Single substitutions in a minibinder against the adenosine deaminase TadA

The target was the bacterial tRNA(Arg) A34 adenosine deaminase TadA.

Target sequence: MIQDITIPLPPWLKTLTPPSAFSNDTSKMEFAIFLAKKNIEEKTGGPFGAAIFSSKTNKLLAYGVNLVTYANISILHAEIVTFILAQKKLKSYTLNFDNEEFELFSSSEPCAMCLGACLWSGVKKVVYGAPAKYAREIGFDEGPVFPESWQYLQQKGIQLKTNVLADKARKVLLEYKNKQGIIYNG

Starting binder sequence: QPAPGEPLTQEEALAQQERILAQIAAVEADDEDEEELDRLEDALFAFMENPGAVAFDENGNPYILQ

Here is the predicted structure of the unmutated complex.
């Protein structure tokens, strides 16, 4: 008998009581980077964190980390986990509302899969820290991510902001490599 | 200044957030003090996990509650 899908979350992620709001893009990215670093320290997955905020109120909607090895599910990148948690919390297949705008912050540039997920997520803005070259530098394959792919999302009305705290985000990636973190390319 | 350990209002959490970030920026922009930067980064880390875990002394310096 086929059963419901359950995605295990590490206890530390469930017990966080983070700030309910963040004042600007820098502080929002600091939170995404904090999640990435926490995930390394807790040994629950790769060096990637993401969060979704209301653009109007700056309130934190949802947050997640890479759970590929923790859950044994190859598609559980930080952005995907975060979209799942946001949409379950709102009980909606979309984050696109007439009177609310949501934005995704990711500590690293989304891979090809997560870039595609942004298109259907309903977010109005994507902000990332470390560009894909830094994840590739430590051995992660980000897949076929092209400028034209981001251009398509922007033409659909999704704002893109890049390299927010890129050096700080890169240090977290390097920390993962230095701790001999597992590289999972599918 | 809220009492240590009490739940923060949104305004208080935003103010504390900016105070910690501003201090980190100041240390990074001046001569690098690795020990002070580490201390401030530890406070920021604790704050992101739980704002109620951090308090501020008379000089506005963050410290982690036990």
């Amino acid at each position: 008998m086929i059963q419901d899908i359950t995605i295990p979350l590490p206890p530390w992620l469930k017990t966080l009581t983070p700030p309910s709001a963040f004042s600007n893009d820098t502080s929002k990215m600091e939170f995404a980077i904090f999640l990435a670093k926490k995930n390394i320290e807790e040994k629950t997955g790769g060096p990637f964190g993401a969060a979704i905020f209301s653009s109007k109120t700056n309130k934190l909607l949802a947050y997640g980390v890479n759970l590929v090895t923790y859950a044994n599910i190859s598609i559980l990148h930080a952005e995907i986990v975060t979209f799942i948690l946001a949409q379950k919390k709102l009980k909606s297949y979309t984050l696109n509302f007439d009177n609310e705008e949501f934005e995704l912050f990711s500590s690293s540039e989304p891979c090809a899969m997560c870039l595609g997920a942004c298109l259907w997520s309903g977010v109005k803005k994507v902000v990332y820290g470390a560009p894909a070259k830094y994840a590739r530098e430590i051995g992660f394959d980000e897949g076929p991510v092209f400028p034209e792919s981001w251009q398509y999302l922007q033409q659909k009305g999704i704002q893109l902001k890049t390299n927010v705290l890129a050096d700080k985000a890169r240090k977290v990636l390097l920390e993962y490599k230095n701790k001999q973190g597992i590289i999972y390319n599918g | 200044q809220p009492a240590p350990g009490e739940p923060l209002t949104q305004e208080e959490a935003l103010a504390q957030q900016e105070r910690i970030l501003a201090q980190i920026a100041a240390v990074e922009a001046d001569d690098e003090d690795e020990e002070e930067l580490d201390r401030l980064e530890d406070a920021l880390f604790a704050f992101m996990e739980n704002p109620g875990a951090v308090a501020f002394d008379e000089n506005g310096n963050p410290y982690i509650l036990q």

All structures and binding effects described here were computed rather than measured, and may be mistaken.

(1) The first variant carried M48V in helix 2 of the binder, where methionine packed against target residues F22, E30, F31 and F34. Introduced into the starting design, M48V produced a large loss in predicted binding. No reliable bound structure was obtained. Valine is short, branches at the β-carbon and is poorly suited to helices, so it probably could not fill this largely aromatic pocket. The starting design remained the current lead.

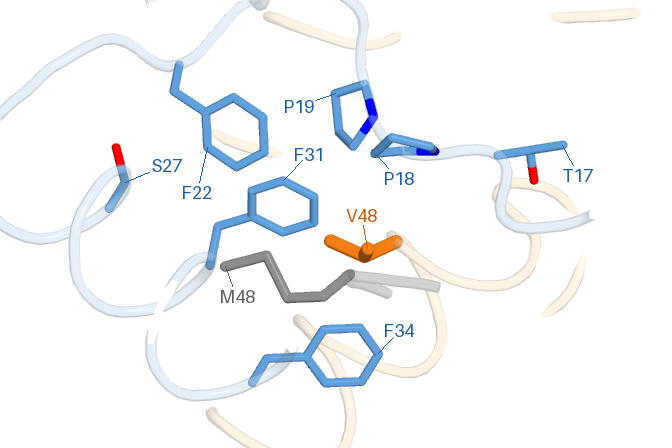
Binder substitution M48V among target residues T17, P18, P19, F22, S27, F31 and F34, with the old side chain in gray, the new one in orange and the target residues in blue. Throughout, dashed lines are the polar contacts of just the one model drawn; the text goes by what most predictions agree on, which may be fewer bonds.

(2) Binder F45, also in helix 2, lay against F34, K37, K38 and E41 of the target. The F45V variant was assessed, and its predicted binding was far weaker than that of the current lead. The complex could not be modelled with confidence. A phenyl ring can cover both an aromatic neighbor and the aliphatic stems of lysines, and valine was presumably too small to do so.

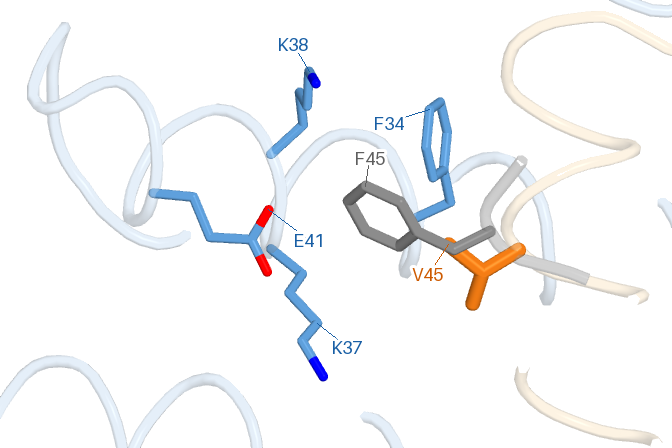
Binder substitution F45V with target residues F34, K37, K38 and E41.

(3) M48L placed leucine at the binder position that contacted target F22, E30, F31 and F34. This substitution was classified as neutral for predicted affinity. Leucine kept those contacts and added target P19. Elsewhere, binder E28 formed a salt bridge with target K168, while binder F45 lost touch with target K38 and E41. Leucine, close to methionine in size and hydrophobicity, appeared to be an equivalent filling for the pocket, and it was not carried forward.

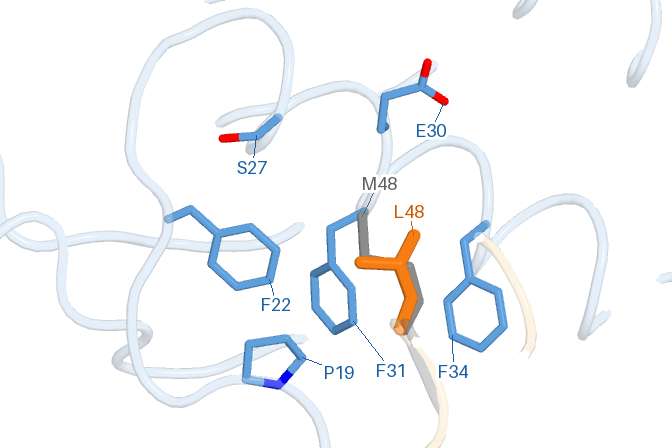
Binder substitution M48L with target residues P19, F22, S27, E30, F31 and F34.

(4) M48F put an aromatic ring in place of the same methionine, facing target F22, E30, F31 and F34. The variant was predicted to be a stronger binder than the current lead. Phenylalanine retained these partners and reached target P19, and binder E49 gained a further hydrogen bond to target T17 involving the backbone. The salt bridge to target K168 passed from binder E41 to binder E28, and binder F45 drew away from target K38 and E41. Because leucine had touched the same residues without benefit, the gain probably came from a larger, flat ring fitting more closely among the target's phenylalanines. The M48F variant became the current lead.

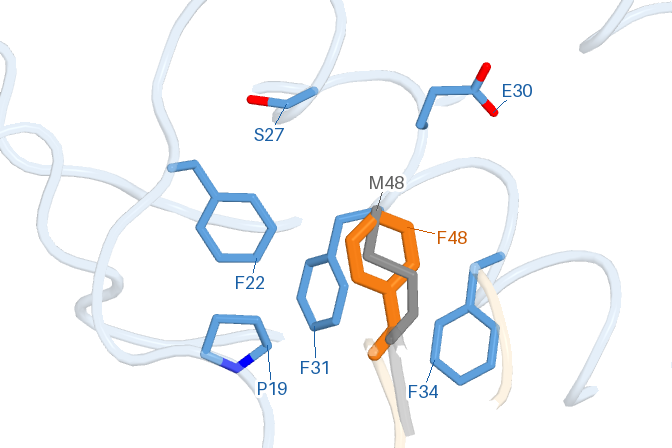
Binder substitution M48F with target residues P19, F22, S27, E30, F31 and F34.

(5) E6R reversed a charge in the binder's N-terminal loop, where the glutamate had no persistent contact with the target. In the current lead, it produced no net change in predicted binding. Arginine likewise found no lasting partner, which suggested that charge mattered little at this position. E6 was retained.

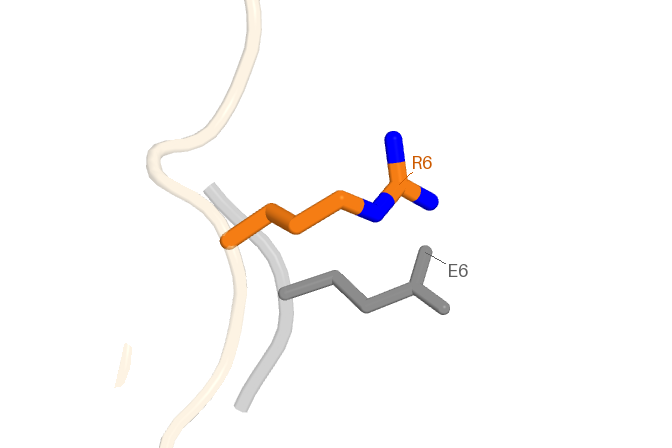
Binder substitution E6R, with no target residue near enough to be drawn.

(6) F48Y added a hydroxyl to the binder ring that sat against target P19, F22, E30, F31 and F34. When this variant was assessed, its computed binding was weaker than that of the current lead. Tyrosine preserved the packing partners and formed a hydrogen bond to the backbone of target S27, but binder L44 lost contact with target E30. The new bond may not have repaid the cost of removing the hydroxyl from water and fitting it into a snug, mostly nonpolar site. F48 was kept.

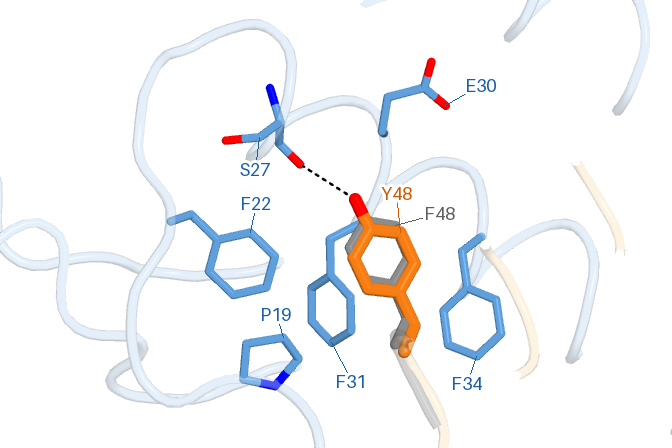
Binder substitution F48Y with target residues P19, F22, S27, E30, F31 and F34.

(7) Q17N shortened a side chain in binder helix 1 by one methylene. The glutamine hydrogen-bonded to target S27 and to the backbone of target A21 and S23, and it packed against target F22 and S27. The substitution was classified as reducing predicted affinity. Asparagine made none of these hydrogen bonds and only grazed F22 and S27. Although the amide group was conserved, it apparently could no longer reach the target loop, and Q17 was retained.

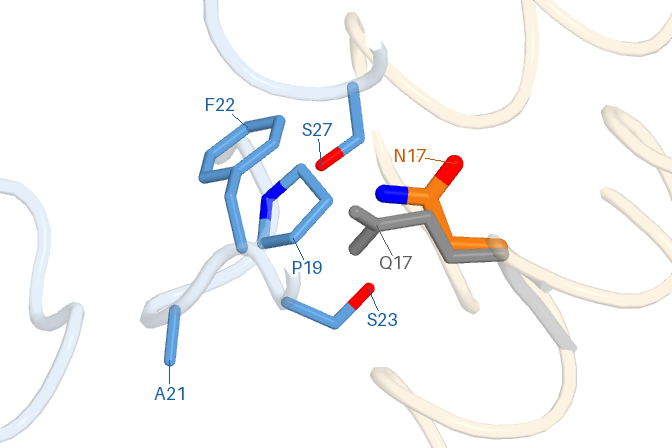
Binder substitution Q17N with target residues P19, A21, F22, S23 and S27.

(8) E49V removed a charge from binder helix 2. The glutamate formed a salt bridge with target K38, packed against target L16 and F34, and made backbone hydrogen bonds with target T17. The variant was predicted to be no different from the current lead in binding. Valine lost the salt bridge but kept the packing and the backbone bonds. Binder E41 regained its salt bridge with target K168, and binder L21 lost contact with target E30. The pairing with K38 therefore seemed dispensable, although the regained bridge may have offset its loss. The current lead was unchanged.

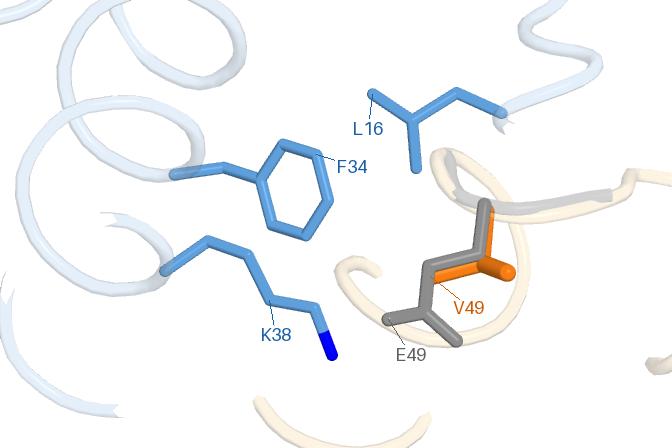
Binder substitution E49V with target residues L16, F34 and K38.

(9) L21W enlarged a residue of binder helix 1 that rested on target S27 and E30. Introduced into the current lead, it produced a large loss in predicted binding. Tryptophan touched both residues and also target T26, but binder Q17 lost its hydrogen bond to the backbone of target S23. The bulky indole may have displaced helix 1 enough to disturb the bonding one turn away. L21 was kept.

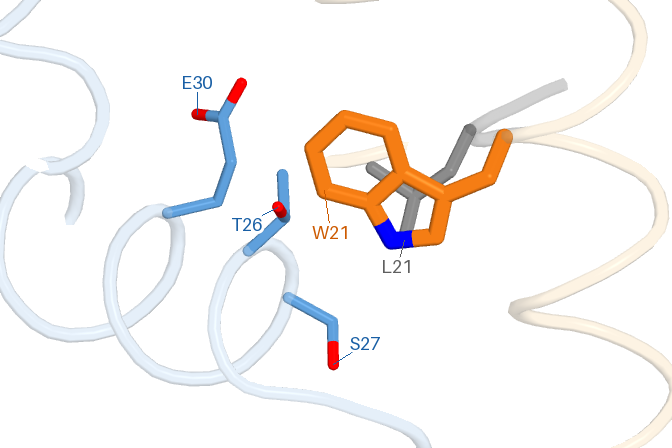
Binder substitution L21W with target residues T26, S27 and E30.

(10) In binder helix 2, L44 packed against target E30. The L44W variant was examined, and its modelled binding was much weaker than that of the current lead. Tryptophan still contacted only E30, while in helix 1 binder L21 separated from target S27 and E30 and binder E18 no longer packed against target S23. The added bulk probably wedged the neighboring helix away from the target without supplying a new partner. L44 was kept.

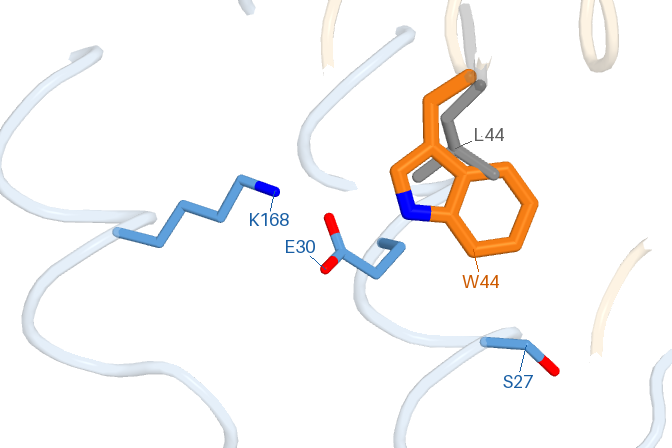
Binder substitution L44W with target residues S27, E30 and K168.

(11) F45L replaced the binder ring that, in the current lead, covered target F34 and K37. It was classified as lowering predicted affinity. Leucine contacted the same residues, but binder L44 lost target E30 and binder E49 lost target F34. The penalty was milder than that of valine in the starting design, consistent with a need for a broad hydrophobic side chain that leucine met only in part. F45 was retained.

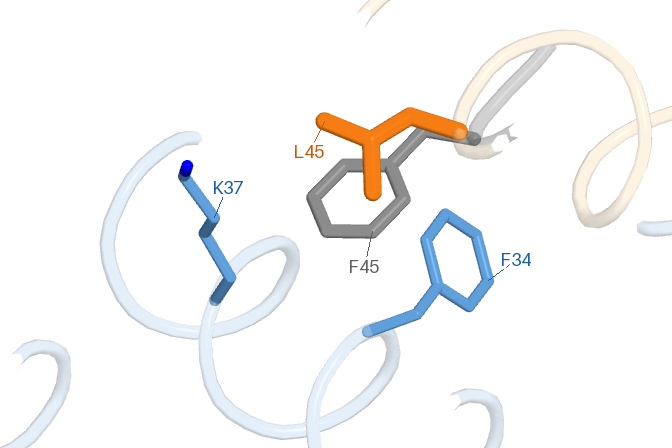
Binder substitution F45L with target residues F34 and K37.

(12) F48N introduced a small amide where the binder's phenylalanine met target P19, F22, E30, F31 and F34. The variant was predicted to be a far weaker binder than the current lead, and no dependable binding geometry emerged. Asparagine would be expected both to underfill the pocket and to place polar atoms against aromatic rings, combining the likely drawbacks of valine and tyrosine. F48 again stayed in place.

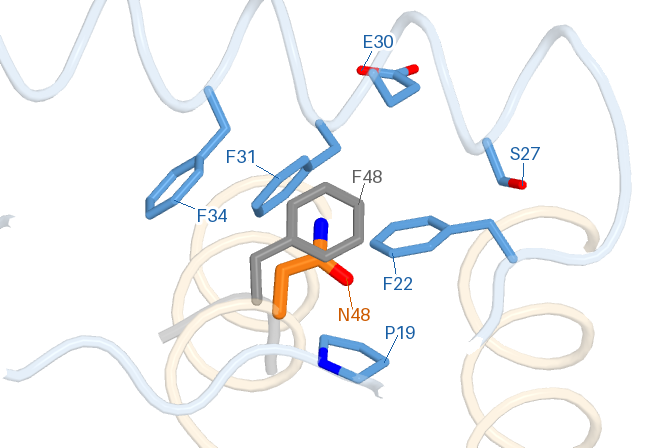
Binder substitution F48N, superimposed on the pose of the current lead, with target residues P19, F22, S27, E30, F31 and F34.

(13) E49Q exchanged the binder carboxylate that paired with target K38 for a neutral amide, at the position that also contacted target L16, T17 and F34. The substitution produced no net change in the predicted binding of the current lead. Glutamine made a hydrogen bond to K38 in place of the salt bridge and preserved the other contacts, and binder E41 again paired with target K168. Glutamate, glutamine and valine shared the packing and the backbone bonds to T17, which probably mattered more than charge. E49 was retained.

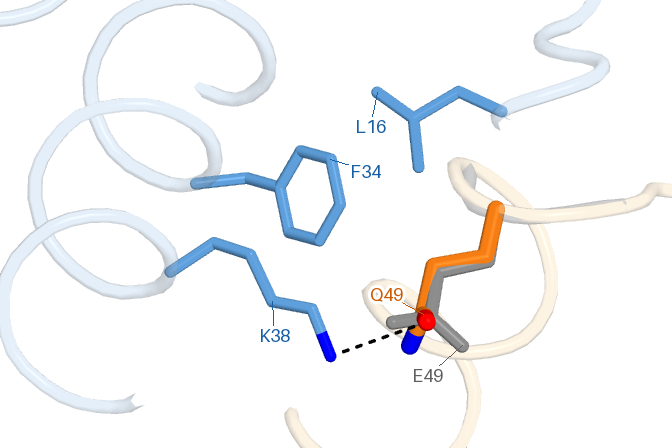
Binder substitution E49Q with target residues L16, F34 and K38.

(14) F56V reduced the size of a residue in the binder's first β-strand that made no sustained contact with the target. This variant was assessed, and its predicted binding was stronger than that of the current lead. Valine made no sustained contact either, so the interface did not explain the result. Valine favors β-strands, and an indirect effect on the binder's fold was possible but not established. This variant, carrying both M48F and F56V, became the current lead.

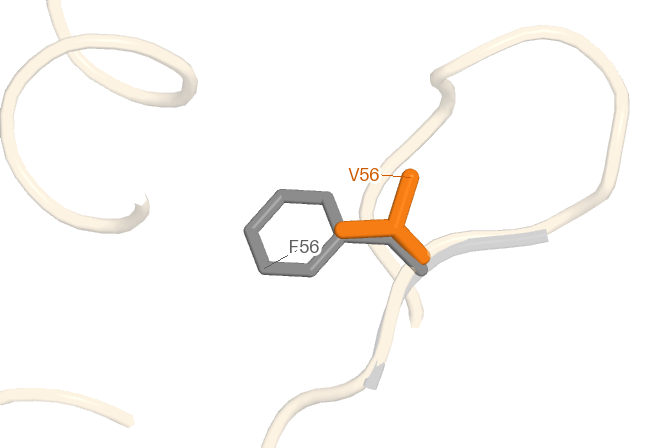
Binder substitution F56V, with no target residue near enough to be drawn.

(15) Q17V removed the amide from binder helix 1. In the current lead, the glutamine hydrogen-bonded to the backbone of target A21 and S23 and to the serines S23 and S27, and it packed against target F22 and S27. The substitution was classified as strongly reducing predicted affinity. Valine only brushed S27, and a new hydrogen bond from binder E18 to target N24 did not make up the loss. Asparagine had seemingly lacked reach, whereas valine lacked both reach and a polar group, which could account for its larger penalty. Q17 was retained.

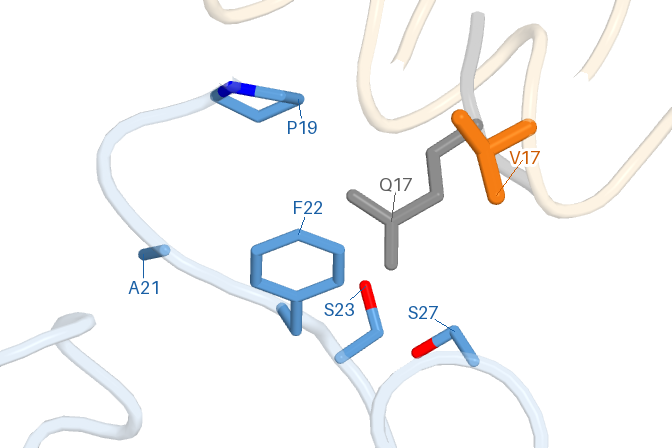
Binder substitution Q17V with target residues P19, A21, F22, S23 and S27.

The best design overall carried M48F and F56V. It was predicted to bind more strongly than the starting design, and its interface was modelled with confidence.

Final binder sequence: QPAPGEPLTQEEALAQQERILAQIAAVEADDEDEEELDRLEDALFAFFENPGAVAVDENGNPYILQ

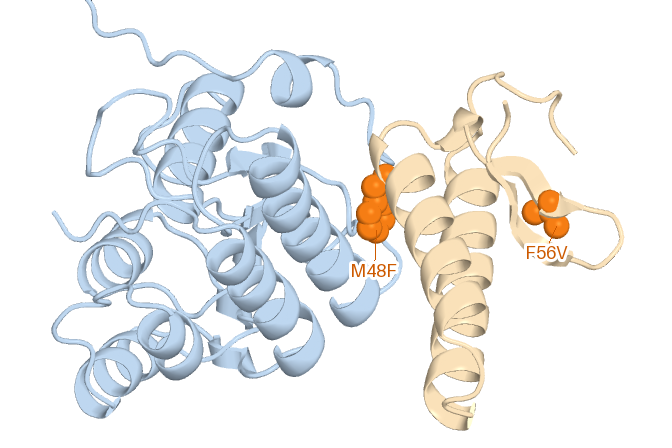
The final complex, with the target in pale blue, the binder in pale orange and the side chains that differ from the starting design as orange spheres.

Taken together, the predictions favored a binder that filled the pocket formed by target P19, F22, E30, F31 and F34 with a large nonpolar side chain. At binder position 48, phenylalanine fared best, methionine and leucine were serviceable, the hydroxyl of tyrosine was a liability, and valine and asparagine were very poorly tolerated. Phenylalanine was also preferred at binder position 45, over target F34 and K37. Binder position 17 called for glutamine, whose amide was on a long enough chain to hydrogen-bond with target A21, S23 and S27. Beside target S27 and E30, binder positions 21 and 44 favored leucine over tryptophan.

Binder position 49 accepted charged, polar and nonpolar side chains, all of which kept the backbone bonds to target T17. Away from the interface, reversing the charge at binder position 6 made no difference, and valine was favored at position 56 for reasons that remained unclear. The predictions argued against shrinking binder residues 17, 45 or 48, placing polar groups in the aromatic pocket, or crowding positions 21 and 44, even where a substitution offered an extra contact or hydrogen bond.